Designing a nanobody against the arsenic resistance regulator ArsR1

The target is ArsR1, an arsenic resistance transcriptional regulator from Rhodospirillales, and the sequence used may be just one domain of it. The binder is a 120-residue nanobody. All structures here are computed rather than measured, as is every verdict on whether a change helps, hurts or leaves binding alone.

Target sequence: MIDADTLIQVLGDPTRLRALVLLTEEGTLCVCELTAALDVSQPKMSRHLAAMRALDVVEDWRVANRVFYRLNPGLPVWARRVINHLSDSVIAGHEFKQIGERLKDMPNRPQQRADFNSAEGDRKVGDPVSPEHA

Starting nanobody: EVQLAESGGGLVEPGGSLRLSCAASGRINLLVIMGWGRQAPGKQRELVATITIGGRKEYVDSVKGRFTISRDNAKNTVYLQMNSLKPEDTAVYYCNAVELLPDWDLEESWGQGTQVTVSS

A model of the two together, with the target as the first chain:
Amino acid sequence: MIDADTLIQVLGDPTRLRALVLLTEEGTLCVCELTAALDVSQPKMSRHLAAMRALDVVEDWRVANRVFYRLNPGLPVWARRVINHLSDSVIAGHEFKQIGERLKDMPNRPQQRADFNSAEGDRKVGDPVSPEHA
Amino acid sequence: EVQLAESGGGLVEPGGSLRLSCAASGRINLLVIMGWGRQAPGKQRELVATITIGGRKEYVDSVKGRFTISRDNAKNTVYLQMNSLKPEDTAVYYCNAVELLPDWDLEESWGQGTQVTVSS
Repeated sequence: MIDADTLIQVLGDPTRLRALVLLTEEGTLCVCELTAALDVSQPKMSRHLAAMRALDVVEDWRVANRVFYRLNPGLPVWARRVINHLSDSVIAGHEFKQIGERLKDMPNRPQQRADFNSAEGDRKVGDPVSPEHA
Repeated sequence: EVQLAESGGGLVEPGGSLRLSCAASGRINLLVIMGWGRQAPGKQRELVATITIGGRKEYVDSVKGRFTISRDNAKNTVYLQMNSLKPEDTAVYYCNAVELLPDWDLEESWGQGTQVTVSS
């Protein structure tokens, strides 16, 4: 579904690249975890996540008052492989060690986490222009 | 700017069907989401169905199983097949589109609306 030109545009931003790498390494993360690890503002992170969700690169799941994200498991194999190969370079870098430290040291990490295979959360028809707390 | 043109509204009996169409035109970068909202008299407009460029569909509960959204990406056109219509579905239906701009902001646009009236 996603084509190569679109994936290249997604990966061409440092924040989006590192967010996708971090999701690959961690599986599922909320907006708060992504902002803390990547040291970016929540409005900017939320805008990136909304665009990537609209392109079906990530998917979201709501639990209580938090939104969790993961790589879309429906991504074609070639796209997953591109992301995985780029991840090898990114995780070897010094900056990614700092990203990992910020995530590990994050205060108030959510204890109730998304299980995309359970009934505890839901998906909704969202407002893609205003990805508020959701 | 994206321009949205709806068609297909009308008057129909309860239990009937209508098919709405909306074509996007103008200077378009990438329509990542298209959809339909509706506004009943005295109420706020609400999204009822959306479909992503990748084909992922979402519906509000009140229309699930009765409405089907689809899109033709080559024509930048979205459709809403409305079956088993109820008087509660009476509203102005608006086409909705979300454009991904070159700077990676999302820009939402709405059409002028088409009236759907369900009455006996």

Residues are numbered sequentially along each chain, not by an antibody scheme.

The starting design sits against the target's helical stretch from Ala50 to Leu55. Binder Val32 and Ile33 in CDR1 cover target Ala54, also reaching Leu55 and Pro128 respectively. From CDR3, Trp104 lies against target Gln9, Val10, Arg16, Ala51 and Leu55, while Leu100 meets Leu55 and Leu106 meets Ala50 and Ala51. CDR2 supplies the polar contacts: Thr52 and Arg56 engage target Asp56, and Glu58 pairs with target Arg53. Binder Leu47 and Val98 touch the target's C-terminal loop at Val125 and Pro128. This design is the first lead, and each new design is built from the current lead and compared with it.

Design 1. Changing threonine 52 to glycine in CDR2 is predicted to impair binding. The threonine rests against target Asp56 and hydrogen-bonds to it, whereas the glycine variant cannot be placed reliably on the target. Glycine has no side chain to offer the aspartate and may also loosen the loop. The starting design remains the lead.

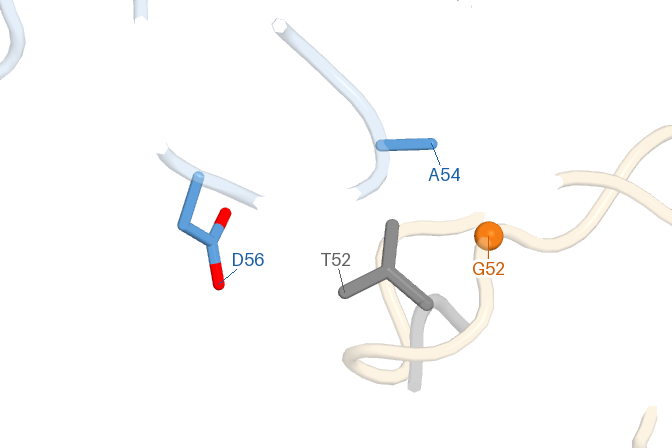
Threonine 52 to glycine near target Ala54 and Asp56, with the old side chain in gray, the new residue in orange and target residues in blue. These views use one predicted model apiece and draw its polar contacts as dashes; the text goes by what most predictions agree on, which may be fewer bonds.

Design 2. Arginine 56 to lysine in CDR2, together with glutamate 108 to aspartate in CDR3, gives a predicted loss. Binder Arg56 forms a salt bridge with target Asp56 and a hydrogen bond to the backbone of target Arg53, while Glu108 has no consistent partner. The variant's placement is uncertain. Lysine keeps the charge but may be unable to bridge two partners as arginine's broad guanidinium group does, though the two changes cannot be separated. Neither is kept.

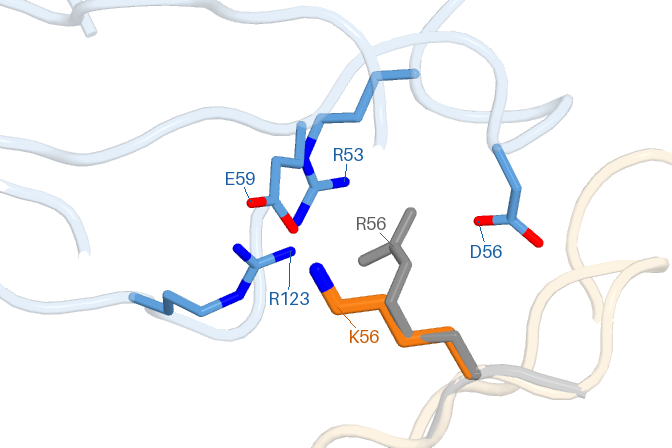
Arginine 56 to lysine, laid onto the earlier design's pose, with target Arg53, Asp56 and Arg123.

Design 3. With glycine 54 to histidine and arginine 56 to tryptophan, both in CDR2, predicted binding is much weaker. Binder Gly54 only grazes target Met1 and Asp56, and no dependable binding arrangement emerges for the variant. Tryptophan cannot reproduce the arginine's salt bridge, a plausible cost, but the histidine may share the blame. Both are dropped.

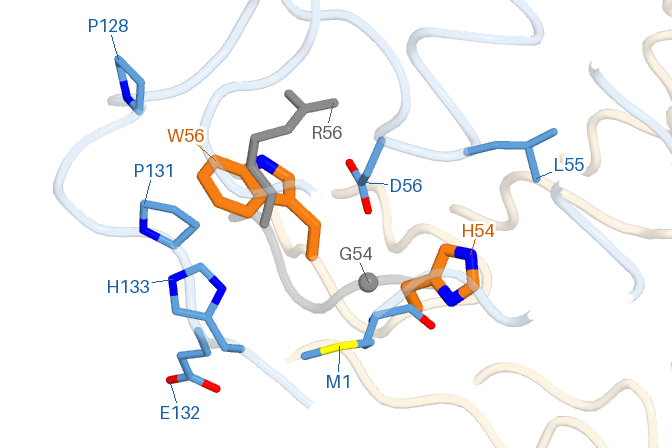
Glycine 54 to histidine and arginine 56 to tryptophan, with target residues including Met1, Leu55 and Asp56.

Design 4. Glycine 54 to tyrosine in CDR2 and glutamate 99 to glutamine in CDR3 produce a predicted gain. Where glycine hardly reaches the target, the tyrosine lies against Met1, Ile2, Leu55 and Asp56. A broad aromatic ring suits this largely hydrophobic patch. Binder position 99 has no lasting target contact before or after, although this pairing cannot show how much each change contributes. Both enter the current lead.

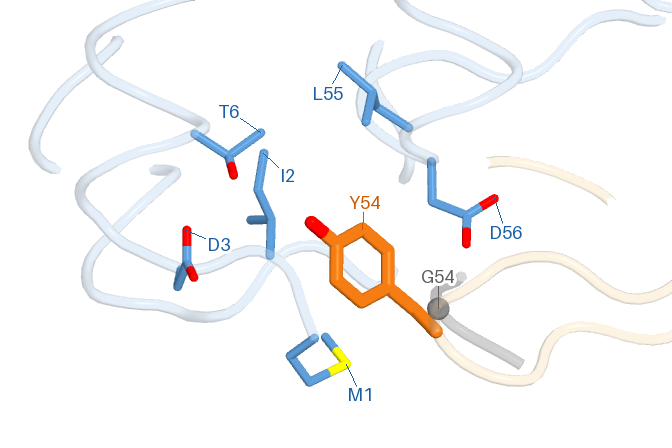
Glycine 54 to tyrosine, with target residues including Met1, Ile2, Leu55 and Asp56.

Design 5. Tryptophan 104 to phenylalanine in CDR3 leaves predicted binding about the same. The smaller ring still meets target Gln9, Val10, Arg16, Ala51 and Leu55, though binder Val98 loses touch with target Pro128. The site seems to accept either aromatic, without needing tryptophan's extra bulk or its hydrogen-bond donor. The current lead keeps tryptophan.

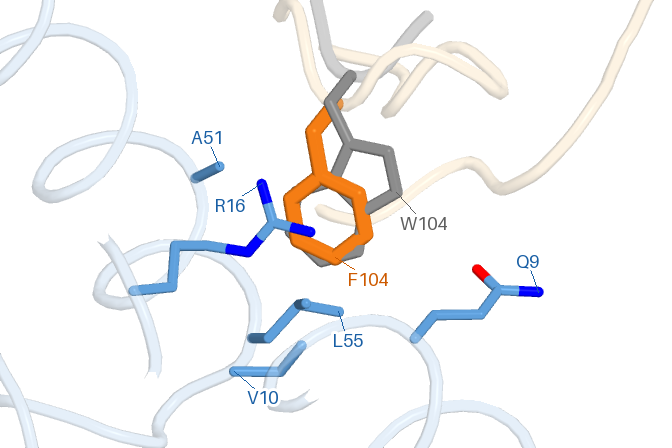
Tryptophan 104 to phenylalanine among target Gln9, Val10, Arg16, Ala51 and Leu55.

Design 6. The design changing isoleucine 33 to phenylalanine in CDR1 is inferior by the score. Both side chains contact target Ala54 and Pro128, so the contacts alone do not explain the result. A large, rigid ring may fit here less comfortably than a compact branched chain. Isoleucine stays.

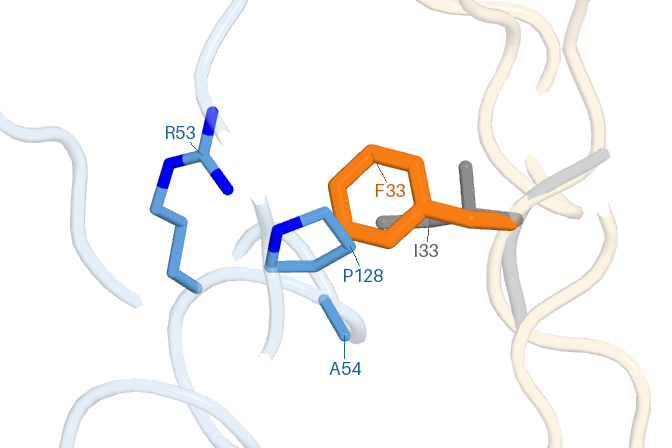
Isoleucine 33 to phenylalanine beside target Arg53, Ala54 and Pro128.

Design 7. When CDR3 takes the change glutamine 99 to aspartate, the modelled interaction gets stronger. Neither residue holds a steady contact with the target, so the interface offers no direct explanation. An effect on the shape of CDR3 or on overall charge is possible. Asp99 joins Tyr54 in the current lead.

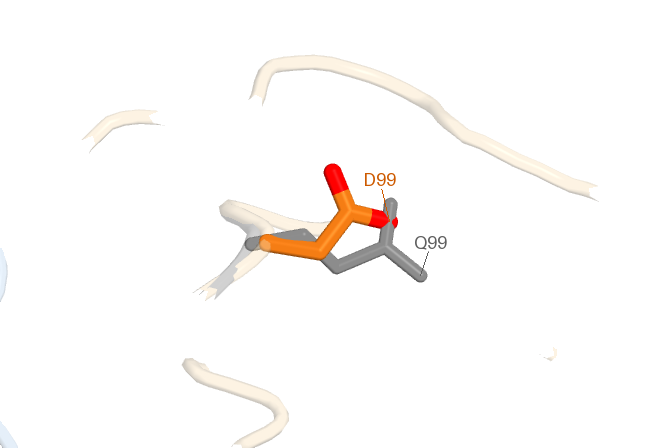
Glutamine 99 to aspartate, with no target residue close enough to be drawn.

Design 8. Valine 32 to serine in CDR1 brings a large predicted loss. The valine nestles against target Ala54 and Leu55, and with serine the complex can no longer be modelled with confidence. Replacing a branched hydrocarbon with a small polar group probably leaves this nonpolar surface poorly covered. Valine is retained.

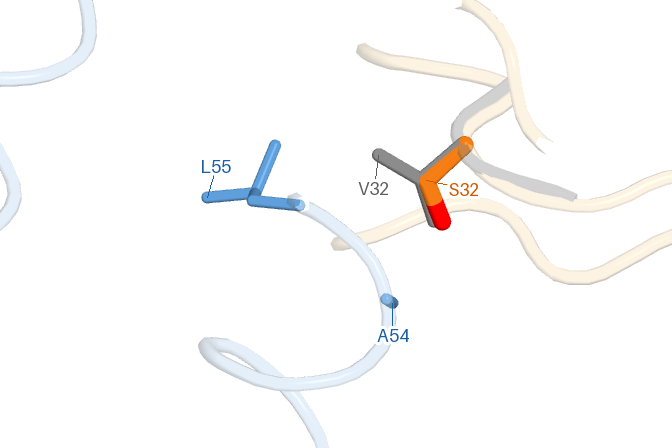
Valine 32 to serine, laid onto the earlier design's pose, with target Ala54 and Leu55.

Design 9. Tyrosine 54 to arginine in CDR2, combined with glutamate 108 to tyrosine in CDR3, is predicted to impair binding severely. In the current lead, Tyr54 covers the patch around target Met1 and Ile2, while Glu108 touches target Val129 and sits near the similarly charged Asp127. The variant has no trustworthy pose. A flexible, charged arginine may be a poor substitute for the ring, but either change could be responsible. Neither goes forward.

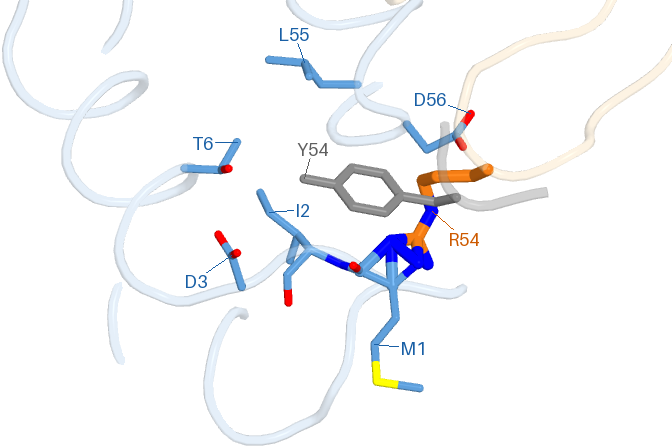
Tyrosine 54 to arginine, with target residues including Met1, Ile2, Leu55 and Asp56.

Design 10. Changing tyrosine 54 to valine alone makes the modelled interaction far weaker. The tyrosine spans target Met1, Ile2, Leu55 and Asp56, while the valine variant's position on the target is unresolved. Hydrophobicity alone seems insufficient. Valine lacks the ring's reach, and its branching next to the backbone may strain a loop that originally held glycine. Tyrosine stays.

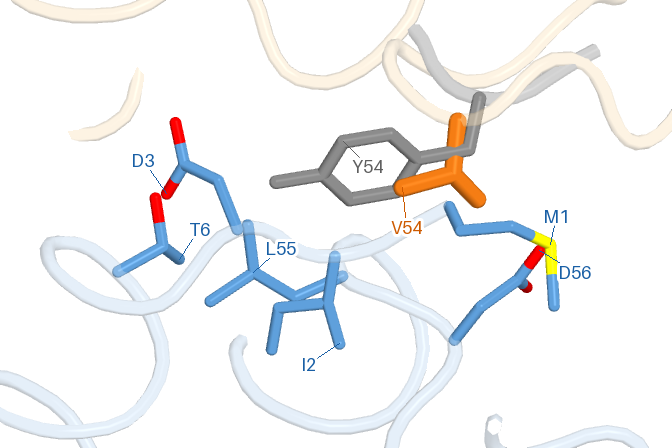
Tyrosine 54 to valine, with target residues including Met1, Ile2, Leu55 and Asp56.

Design 11. Arginine 56 to tryptophan, this time on its own, yields weaker predicted binding. Tryptophan still touches target Asp56, but the salt bridge is gone. Elsewhere, binder Glu58 gains a salt bridge with target Arg53, and binder Val98 loses contact with target Val129. Pairing with the aspartate appears to be worth more than relief from the positive charge of nearby target Arg123. The current lead is unchanged.

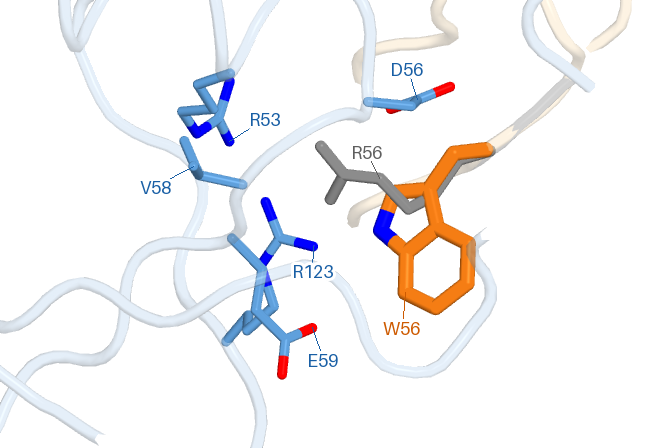
Arginine 56 to tryptophan, with target residues including Arg53, Asp56 and Arg123.

Design 12. The reversal of tyrosine 54 to glycine is inferior by the score. Glycine makes a backbone-to-backbone hydrogen bond with target Met1, but gives up the ring's contacts with Met1, Ile2, Leu55 and Asp56. This single change supports a contribution from the tyrosine itself, which remains in place. The loss is milder than with valine, perhaps because glycine lets the loop bend freely.

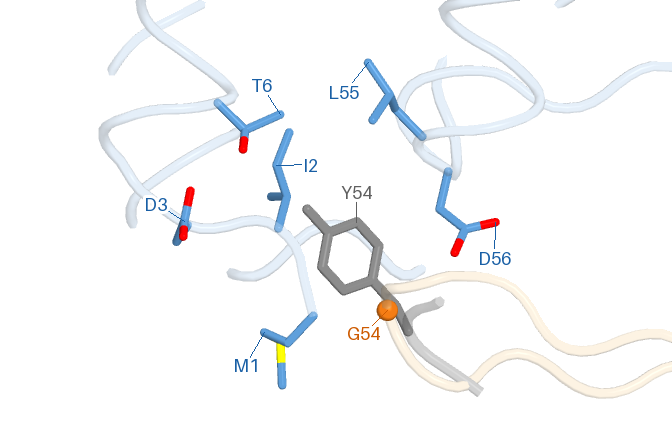
Tyrosine 54 to glycine, with target residues including Met1, Ile2, Leu55 and Asp56.

Design 13. Threonine 52 to asparagine in CDR2 gives a large predicted gain. Asparagine preserves the hydrogen bond to target Asp56 and adds one to the backbone of target Ala54. Binder Arg56 also regains its bond to the backbone of target Arg53 and no longer lies close to Arg123. In exchange, binder Glu58 loses a salt bridge with target Arg123, and binder Leu100 leaves target Leu55. The amide probably suits the end of this helix, where backbone carbonyls are free to accept hydrogen bonds. This design becomes the current lead.

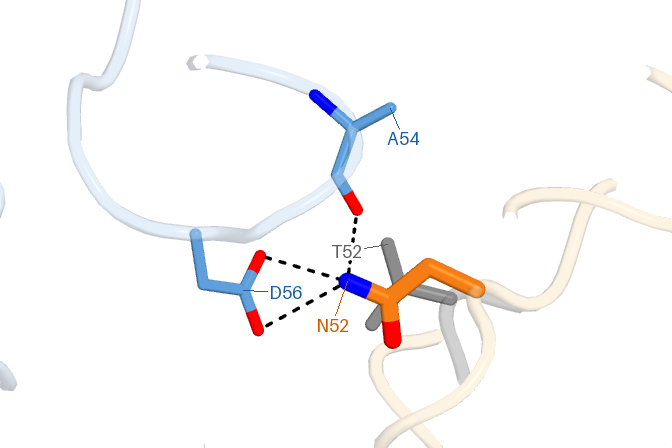
Threonine 52 to asparagine beside target Ala54 and Asp56.

Design 14. With isoleucine 33 to valine in CDR1, the modelled interaction is essentially unchanged. Valine is one carbon smaller but still reaches target Ala54 and Pro128. Together with the phenylalanine result, this suggests that the site prefers a compact aliphatic side chain. The current lead keeps isoleucine.

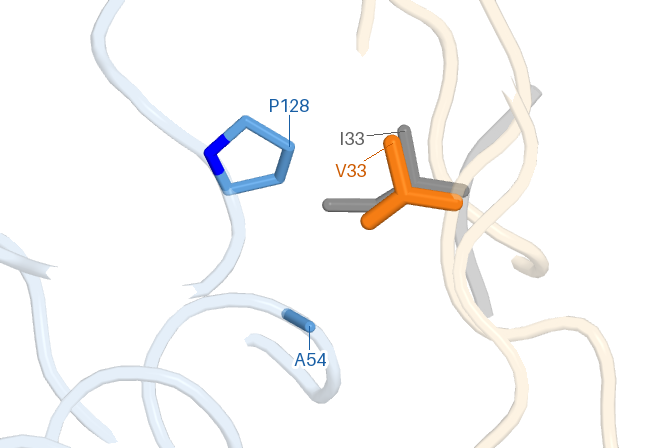
Isoleucine 33 to valine beside target Ala54 and Pro128.

Design 15. Arginine 56 to tyrosine in CDR2 is far inferior by the score. Tyrosine hydrogen-bonds to target Arg123, and binder Leu47 picks up contact with target Gly126. However, the salt bridge with target Asp56 and the bond to the backbone of target Arg53 both disappear. A neutral ring apparently cannot replace these anchors, and arginine is kept.

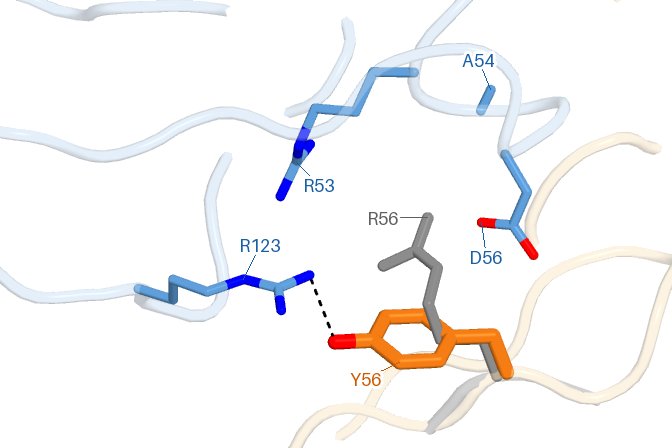
Arginine 56 to tyrosine with target Arg53, Ala54, Asp56 and Arg123.

The best design overall is design 13, which differs from the start by threonine 52 to asparagine, glycine 54 to tyrosine and glutamate 99 to aspartate. Its predicted binding is much stronger than the starting design's, and its interface is modelled with confidence.

Final nanobody: EVQLAESGGGLVEPGGSLRLSCAASGRINLLVIMGWGRQAPGKQRELVATINIYGRKEYVDSVKGRFTISRDNAKNTVYLQMNSLKPEDTAVYYCNAVDLLPDWDLEESWGQGTQVTVSS

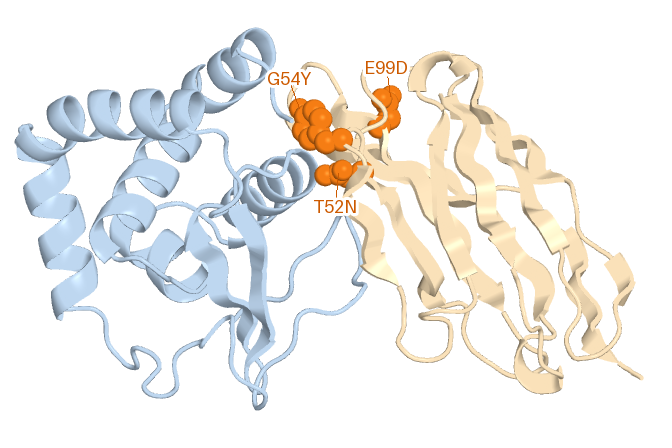
The whole final complex, with the target in pale blue, the binder in pale orange and the side chains that differ from the start as orange spheres.

The predictions favor a binder that grips the target from Arg53 to Asp56 with both polar and nonpolar contacts. In CDR2, they favor asparagine at 52, bonding to Asp56 and the Ala54 backbone, and arginine at 56, engaging Asp56 and the Arg53 backbone. Between them, tyrosine at 54 covers target Met1, Ile2 and Leu55. The nonpolar contacts call for valine at binder position 32, isoleucine or valine at 33, and tryptophan or phenylalanine at 104. Aspartate is preferred to glutamine at 99, for reasons the contacts do not reveal. The changes to avoid, by these predictions, are glycine at 52, valine or glycine at 54, an aromatic ring at 33 or 56, and serine at 32. Lysine at 56 and histidine or arginine at 54 also look unpromising, though each was tried only alongside another change.